The target was ATG12, a ubiquitin-like autophagy protein, from Heterotrichida.

Target sequence: MEEEPLTTPAAESPIKSPGIDRDDKITVHVKPVGNAPILKKSKFKVSGLEQFNTIITFLRNQIKAKDIFLYINSSFSPPPDAIIGDLFSCFKVGGELIVNYAIVEAWG

Its site combined a loop running through N73, F76 and P79 with a short helix bearing D86, C90 and F91, and W107 lay near the C terminus. An 83-residue minibinder faced this surface with helices 1 and 3.

Starting binder: MSEEALEAIAEFREFMREFNREFRAFRAADKLSREMIRRAVRFLEKAEEYREKLRESSGDEELAELFAKLLKYFYLTFARRLR

This is the structural model for those sequences.
Amino acid sequence: MEEEPLTTPAAESPIKSPGIDRDDKITVHVKPVGNAPILKKSKFKVSGLEQFNTIITFLRNQIKAKDIFLYINSSFSPPPDAIIGDLFSCFKVGGELIVNYAIVEAWG
Amino acid sequence: MSEEALEAIAEFREFMREFNREFRAFRAADKLSREMIRRAVRFLEKAEEYREKLRESSGDEELAELFAKLLKYFYLTFARRLR
């Protein structure tokens, strides 16, 4: 009836598009600060080759606030063109990049 | 809240404002001038002094670790600019 194959097909080949992404999926854990709305899904995977603006744009669309302010460790405000992989390598906590979001500017 | 606690909060807020401003100015610079490098070094020295002050007076290991991560990221940005 059901039988285990001698070779299980890999879910997919190691490389589908050369030069796009080698090992850069990073879990981003977004956390609200103050009165910012709580999202139904608070963890997302994103390529470490992407810019921080990808996270900014995503959150702005989800929250539908006029202004949104993002921080790492509740204090550092990355510029939009910061590379997510670089932020991850420096600020990761428990294998994740934790990003705080607020609807009121906290730092300057 | 005590006057000491309010003062510490205000000092930290001012430091983080300055950090964000200095980091952004450095990233926005078209080239790494001697003035920008000297300015960044002076700020990093100030940040290290502040980290040591907090560690000595309060024993705040989390804040000291945050400063180490910020310094690491600042230096990584230097490496990116050198290419």
């Amino acid at each position: 009836m059901e039988e285990e194959p001698l070779t299980t097909p890999a879910a997919e080949s190691p490389i589908k598009s050369p030069g796009i992404d080698r090992d850069d999926k990073i879990t981003v854990h977004v956390k609200p600060v103050g009165n910012a709305p709580i999202l139904k899904k608070s963890k997302f995977k994103v390529s470490g080759l992407e810019q921080f603006n990808t996270i900014i744009t995503f959150l702005r669309n989800q929250i539908k606030a006029k202004d949104i302010f993002l921080y790492i460790n509740s204090s550092f405000s990355p510029p939009p063109d910061a590379i997510i992989g670089d932020l991850f390598s420096c600020f990761k906590v428990g294998g994740e990049l934790i990003v705080n979001y607020a609807i009121v500017e906290a730092w300057g | 809240m005590s006057e000491e606690a309010l003062e510490a909060i205000a000092e930290f807020r001012e430091f983080m404002r300055e950090f964000n401003r200095e980091f952004r100015a450095f990233r926005a610079a078209d080239k790494l001038s001697r003035e920008m490098i000297r300015r960044a070094v002076r700020f990093l020295e100030k940040a290290e002094e502040y980290r040591e002050k907090l560690r000595e007076s309060s024993g705040d290991e989390e804040l000291a670790e945050l400063f180490a991560k910020l310094l690491k990221y600042f230096y990584l940005t230097f490496a990116r600019r050198l290419r």

All structures and effects on binding were computed, not measured. Each round mutated the baseline, the best design up to that point.

## Round 1

In R17K+K69H+R80E, binder R17 had grazed the target's W107 and G108, K69 had rested on its F91, and R80 had formed a salt bridge with its D86. Carrying these mutations, the modelled complex appeared far less stable than the baseline. No reliable pose emerged. Placing glutamate opposite an aspartate plausibly caused repulsion, though R80E was not isolated.

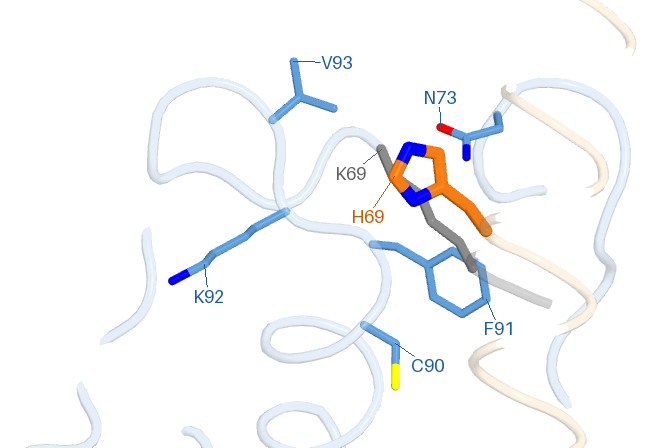
K69H overlaid on the earlier pose near target C90 and F91, with the old side chain gray, the new one orange and target residues blue. Only one of the repeated predictions is pictured each time, with dashes for its possible hydrogen bonds; the text counts only contacts that most of the models share.

## Round 2

F19L+N20T+R24Q altered helix 1, where F19 and N20 had brushed target F76 and R24 had no consistent partner. Swapped into the baseline, the set impaired predicted binding. The pose became uncertain, leaving no contacts to explain the loss.

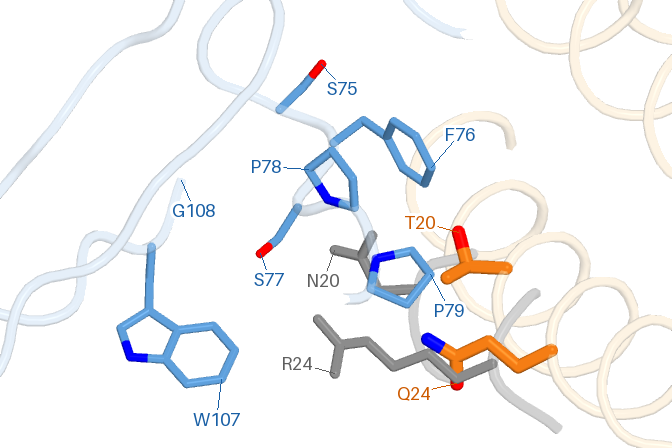
N20T and R24Q near target F76, S77 and P79.

## Round 3

Y75K replaced a helix 3 tyrosine that had no regular contact with ATG12. The variant was predicted to engage the target about as strongly as the baseline, which stayed. The lysine also found no partner, and binder F12 lost target W107 without evident cost.

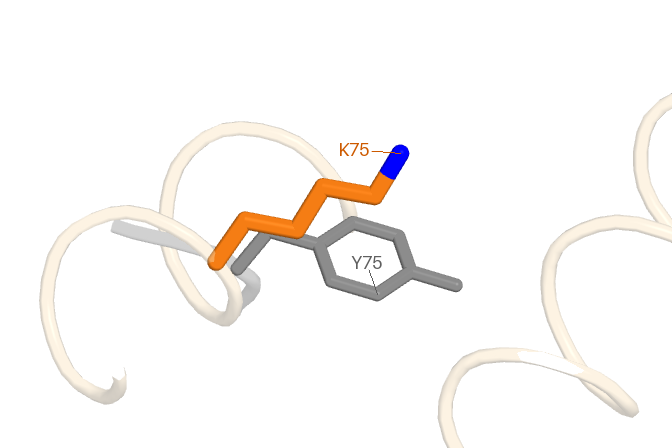
Y75K, with no target residue close enough to draw.

## Round 4

R13L+F23Y+Y73R changed residues that had lain against target W107, target P79 and, for Y73, the target patch of F76, D86, L87, C90 and F91. Put simply, the binder was expected to stick far less tightly. It had no dependable pose. Forcing a charge into the largely nonpolar surroundings of binder Y73 was a likely, unproven cause.

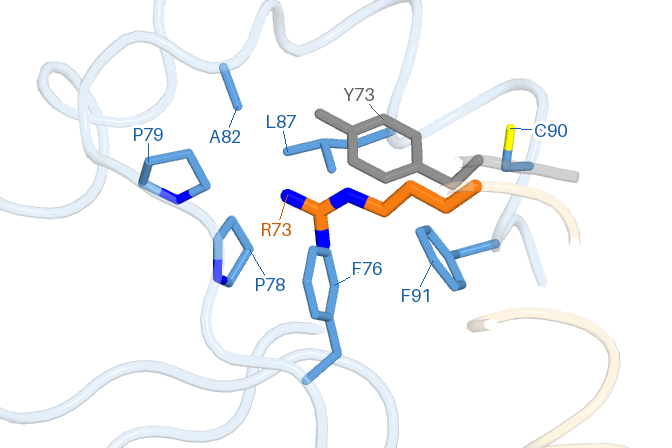
Y73R overlaid on the earlier pose among target F76, L87, C90 and F91.

## Round 5

Before N20D+L66E+L76R, binder N20 had skimmed target F76, L66 had met target N73, and L76 had leaned on target D86. Predicted binding stayed put, as did the baseline. Binder E66 added hydrogen bonds to target S74 and R76 a salt bridge to target D86, while D20 made no steady contact and binder F12 and R13 left target W107. Gains and losses may have cancelled.

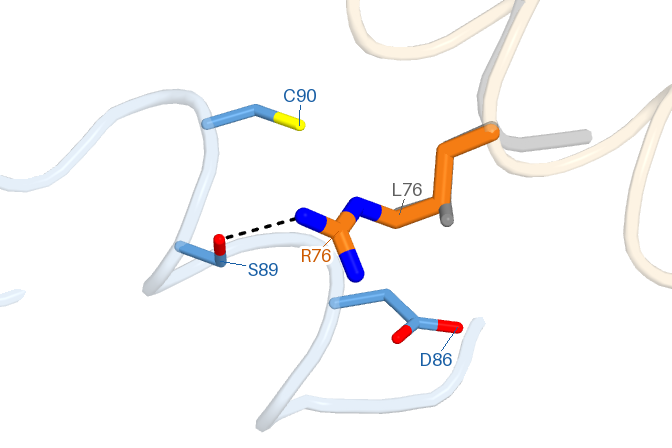
L76R beside target D86, S89 and C90.

## Round 6

In F23L+E61R+L66F, binder F23 had rested on target P79, E61 had no lasting contact, and L66 had touched target N73. With these mutations, the modelled complex appeared far more stable and became the baseline.

Binder F66 spread across target I72, N73, F76 and F91, and L23 met target F76. R61 stayed unengaged, and binder F12 lost target W107. The new ring probably covered nonpolar surface that leucine could not reach, though the credit belonged to the set.

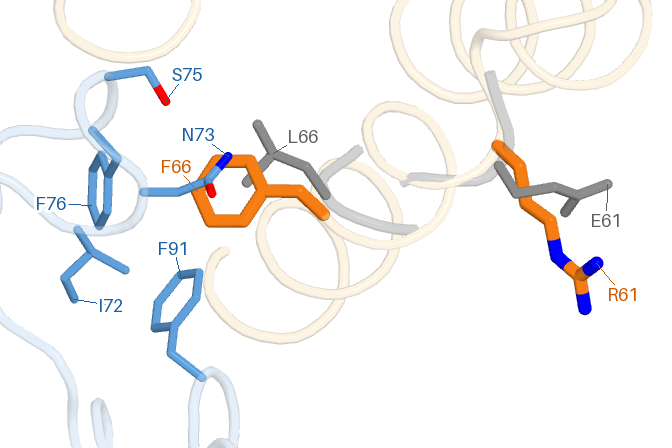
L66F and E61R, shown with target I72, N73, F76 and F91.

## Round 7

N20E+R27M+Y75K replaced N20, at the fringe of target F76 and S77, R27, which had touched target P79 and paired with its D81, and the unengaged Y75. The combination boosted predicted binding and was carried forward.

Binder E20 lay against target F76 and S77, hydrogen-bonding to the latter's backbone. M27 gave up the salt bridge but covered target P79, D81 and A82. Binder R80 settled against target D86, while K72 lost a backbone hydrogen bond to target S89. Since K75 remained unengaged and had been neutral alone, a closer fit of helix 1 to the loop seemed the likelier explanation.

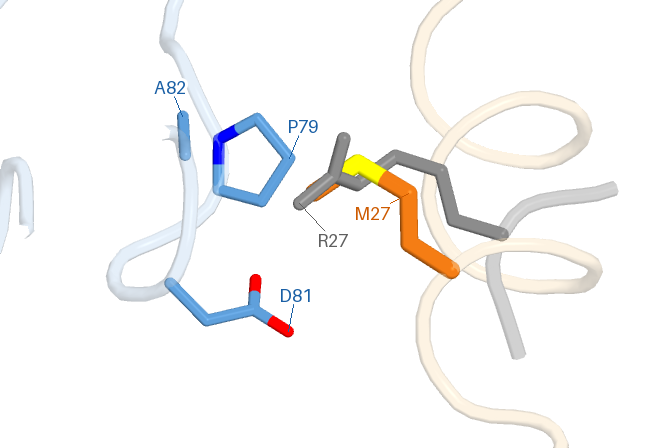
R27M beside target P79, D81 and A82.

## Round 8

E20M+R24G+Y73W changed the glutamate bonded to target S77, an arginine now resting on target P79, and the tyrosine against the target's helix. The variant engaged ATG12 less strongly than the baseline in the prediction.

Binder W73 kept the tyrosine's contacts and added target P79, but M20 lost the hydrogen bond, G24 touched nothing steadily, and M27 left target D81 and A82. A looser hold on the loop, perhaps worsened by glycine destabilizing helix 1, may have been responsible.

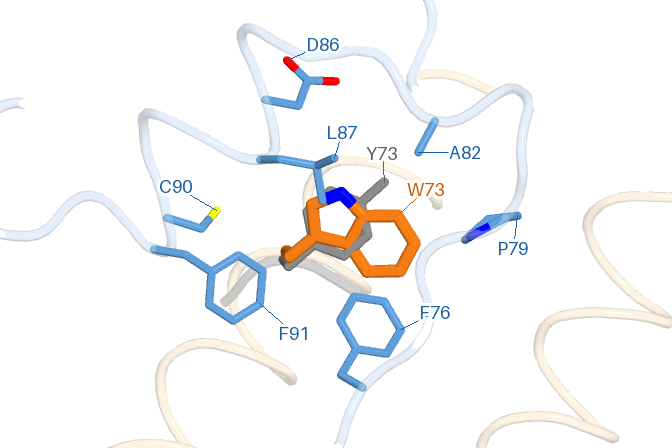
Y73W among target F76, P79, L87 and F91.

## Round 9

F26V shrank a helix 1 residue with no steady partner on ATG12. The binder was expected to stick much as before, so the baseline stood. Valine likewise stayed off the interface, and binder R80's looser fit against target D86 had no apparent cost.

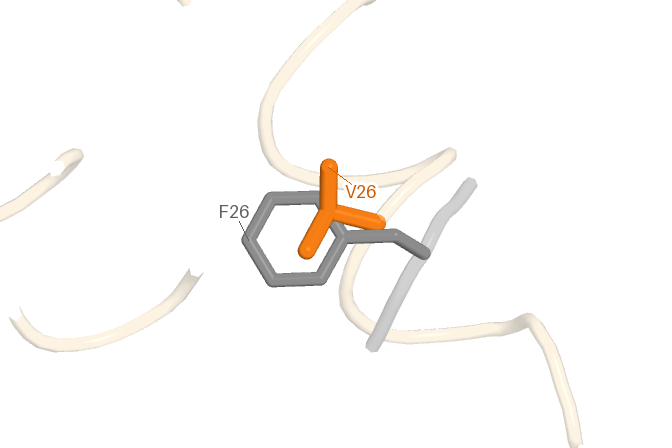
F26V, with no target residue within drawing range.

## Round 10

In E20I+F66L+R80K, binder E20 had bonded to target S77, F66 had spanned the target's I72, N73, F76 and F91, and R80 had paired with target D86. Predicted binding went down sharply.

Binder K80 kept the salt bridge and K72 regained its bond to target S89, but I20 lost its hydrogen bond and L66 reached only target N73. Binder F19 and L23 also slipped from target F76 and P79, respectively. The polar contacts apparently could not make up for these losses.

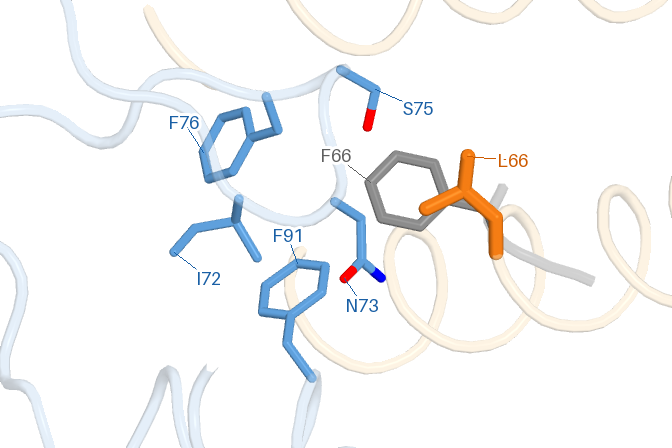
F66L near target I72, N73, F76 and F91.

## Round 11

M16V shortened a helix 1 side chain lying on target F76. Carrying it, the computed complex appeared more stable and became the baseline. Valine kept that contact, while binder M27 lost target A82. The contacts did not explain the gain, although a compact side chain may cost less freedom of movement on binding.

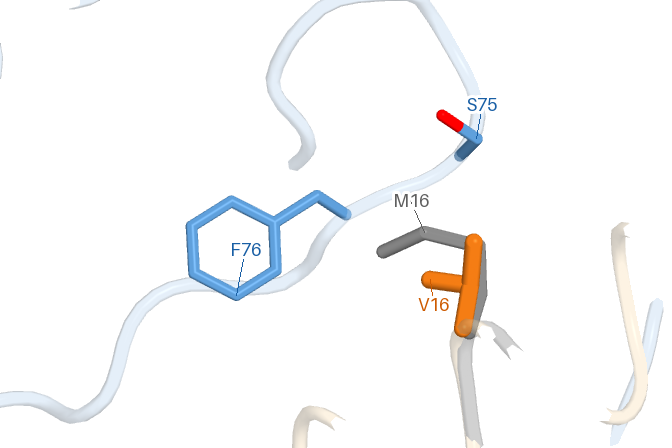
M16V near target S75 and F76, with the old binder laid onto the new pose.

## Round 12

F26V was tried on the updated baseline, where F26 still had no regular target contact. It left predicted binding essentially unaltered and was not kept. Valine made no contact either, suggesting that recognition did not depend on this ring.

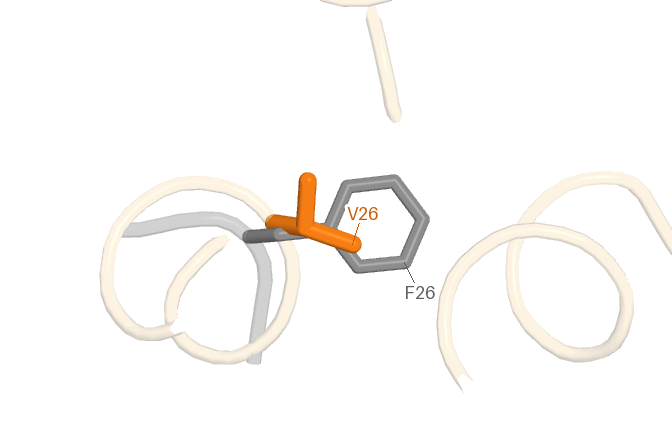
F26V, with no target residue near enough to show.

## Round 13

E20Q+L23E+R80H replaced the binder's partners for target S77, for target F76 and P79, and for target D86, respectively. The variant was predicted to engage ATG12 far less strongly than the baseline.

Binder Q20 preserved the backbone hydrogen bond, but E23 only grazed target P79 and H80 lost the salt bridge. Binder F19 and M27 also lost their hold on the loop. A carboxylate facing nonpolar rings and a short, mostly neutral histidine facing aspartate were both plausible liabilities.

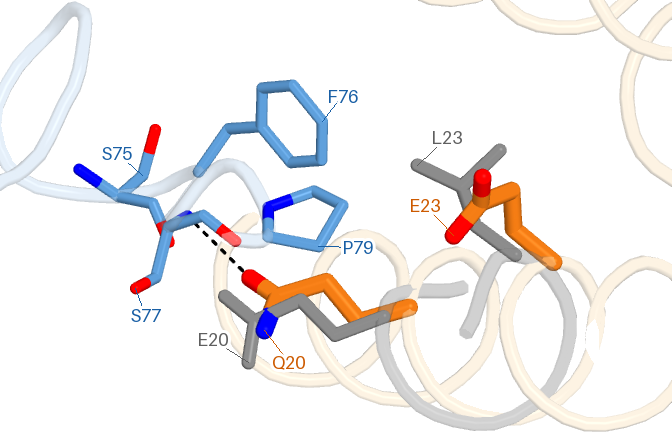
E20Q and L23E beside target F76, S77 and P79.

## Round 14

In F19Y+L76N+F78V, binder F19 had lain on target F76, L76 had leaned on target D86, and F78 had no stable contact. The resulting binder was expected to stick more tightly and became the baseline.

Binder Y19 stayed on target F76, N76 merely brushed target C90, V78 remained unengaged, and Y73 lost target F76. These contacts offered no clear reason for the improvement.

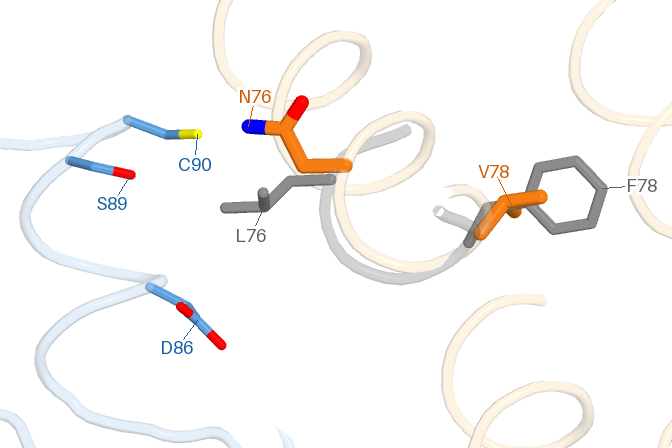
L76N and F78V, shown with target D86, S89 and C90.

## Round 15

R13L+Y19F+F66W changed an arginine skimming target W107, the tyrosine on target F76, and the ring spanning target I72, N73, F76 and F91. Computed binding fell steeply.

Binder W66 hydrogen-bonded to target S75 but, of the old partners, kept only N73. L13 and F19 had no steady contacts. Although binder Y73 regained target F76, V16 left it and R24 left target P79. The bulkier indole may have displaced helix 1 from the loop.

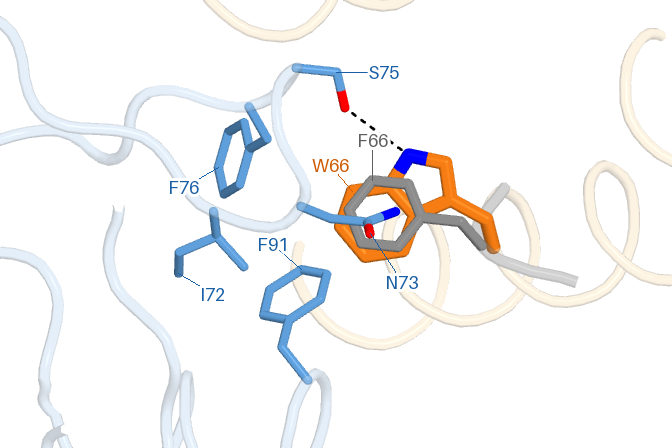
F66W near target N73, S75, F76 and F91.

## Round 16

F66Q+K72T+Y73F replaced that same spanning ring, a lysine on target C90, and the tyrosine against target D86, L87, C90 and F91. The modelled complex appeared less stable than the baseline.

Binder T72 and F73 preserved their predecessors' contacts, F73 added target F76, and V16 reached target S75. Q66 hydrogen-bonded to target N73 but lost the nonpolar partners, making it the likeliest cause.

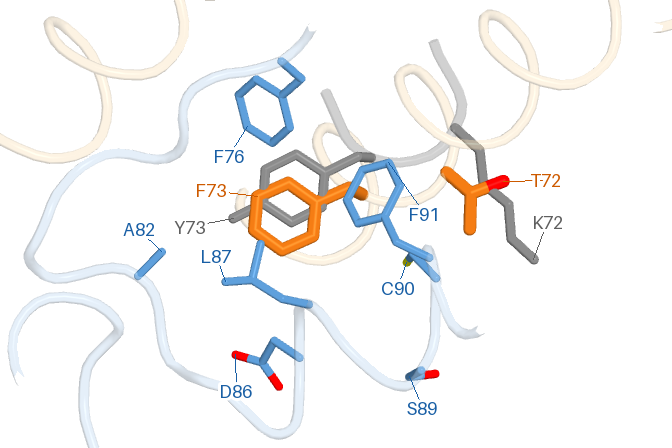
Y73F and K72T near target F76, L87, C90 and F91.

## Round 17

In F12W+R13M+F66W, binder F12 and R13 had grazed target S75 and W107, respectively, and F66 had covered its usual patch. Swapped into the baseline, the set weakened predicted binding.

Binder W12 had no steady contact and M13 still skimmed target W107. This time W66 retained all of phenylalanine's partners and bonded to target S75. Yet binder V16 again left target F76 as Y73 regained it, hinting that the indole disturbed neighbouring packing even when it fitted.

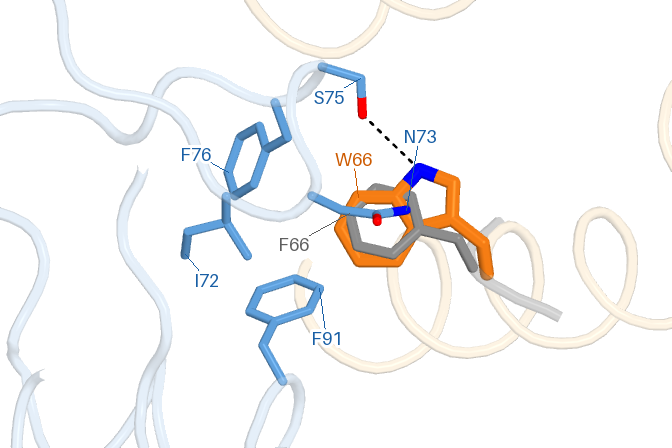
F66W among target I72, S75, F76 and F91.

## What the target wants

The best design came from round 14, with a confidently modelled interface and far better predicted binding than the start. It carried M16V+F19Y+N20E+F23L+R27M+E61R+L66F+Y75K+L76N+F78V.

Final binder: MSEEALEAIAEFREFVREYERELRAFMAADKLSREMIRRAVRFLEKAEEYREKLRESSGDRELAEFFAKLLKYFKNTVARRLR

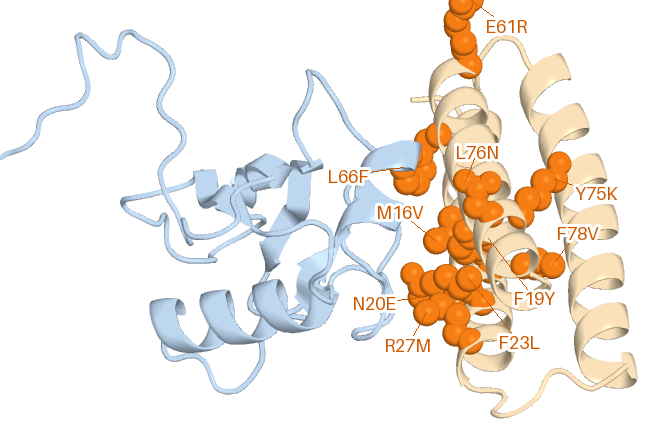
The final complex, with the target pale blue, the binder pale orange and side chains differing from the start as orange spheres.

The predictions favored nonpolar coverage of target F76 and F91. On binder helix 3, that meant phenylalanine at 66, leucine at 70 and an aromatic ring at 73, flanked by K69 and K72, with R80 pairing with target D86. On helix 1, V16, Y19 and L23 surrounded target F76, E20 and R24 hydrogen-bonded to target S77, and M27 covered target P79 through A82. Binder positions 26 and 75 tolerated the substitutions tried, and target W107 appeared dispensable.

The predictions disfavored sets that replaced binder F66, even with tryptophan, put a charge at 23 or 73, removed the hydrogen bond from E20, or broke the salt bridge at 80. Because those mutations came in groups, each individual preference remained an inference.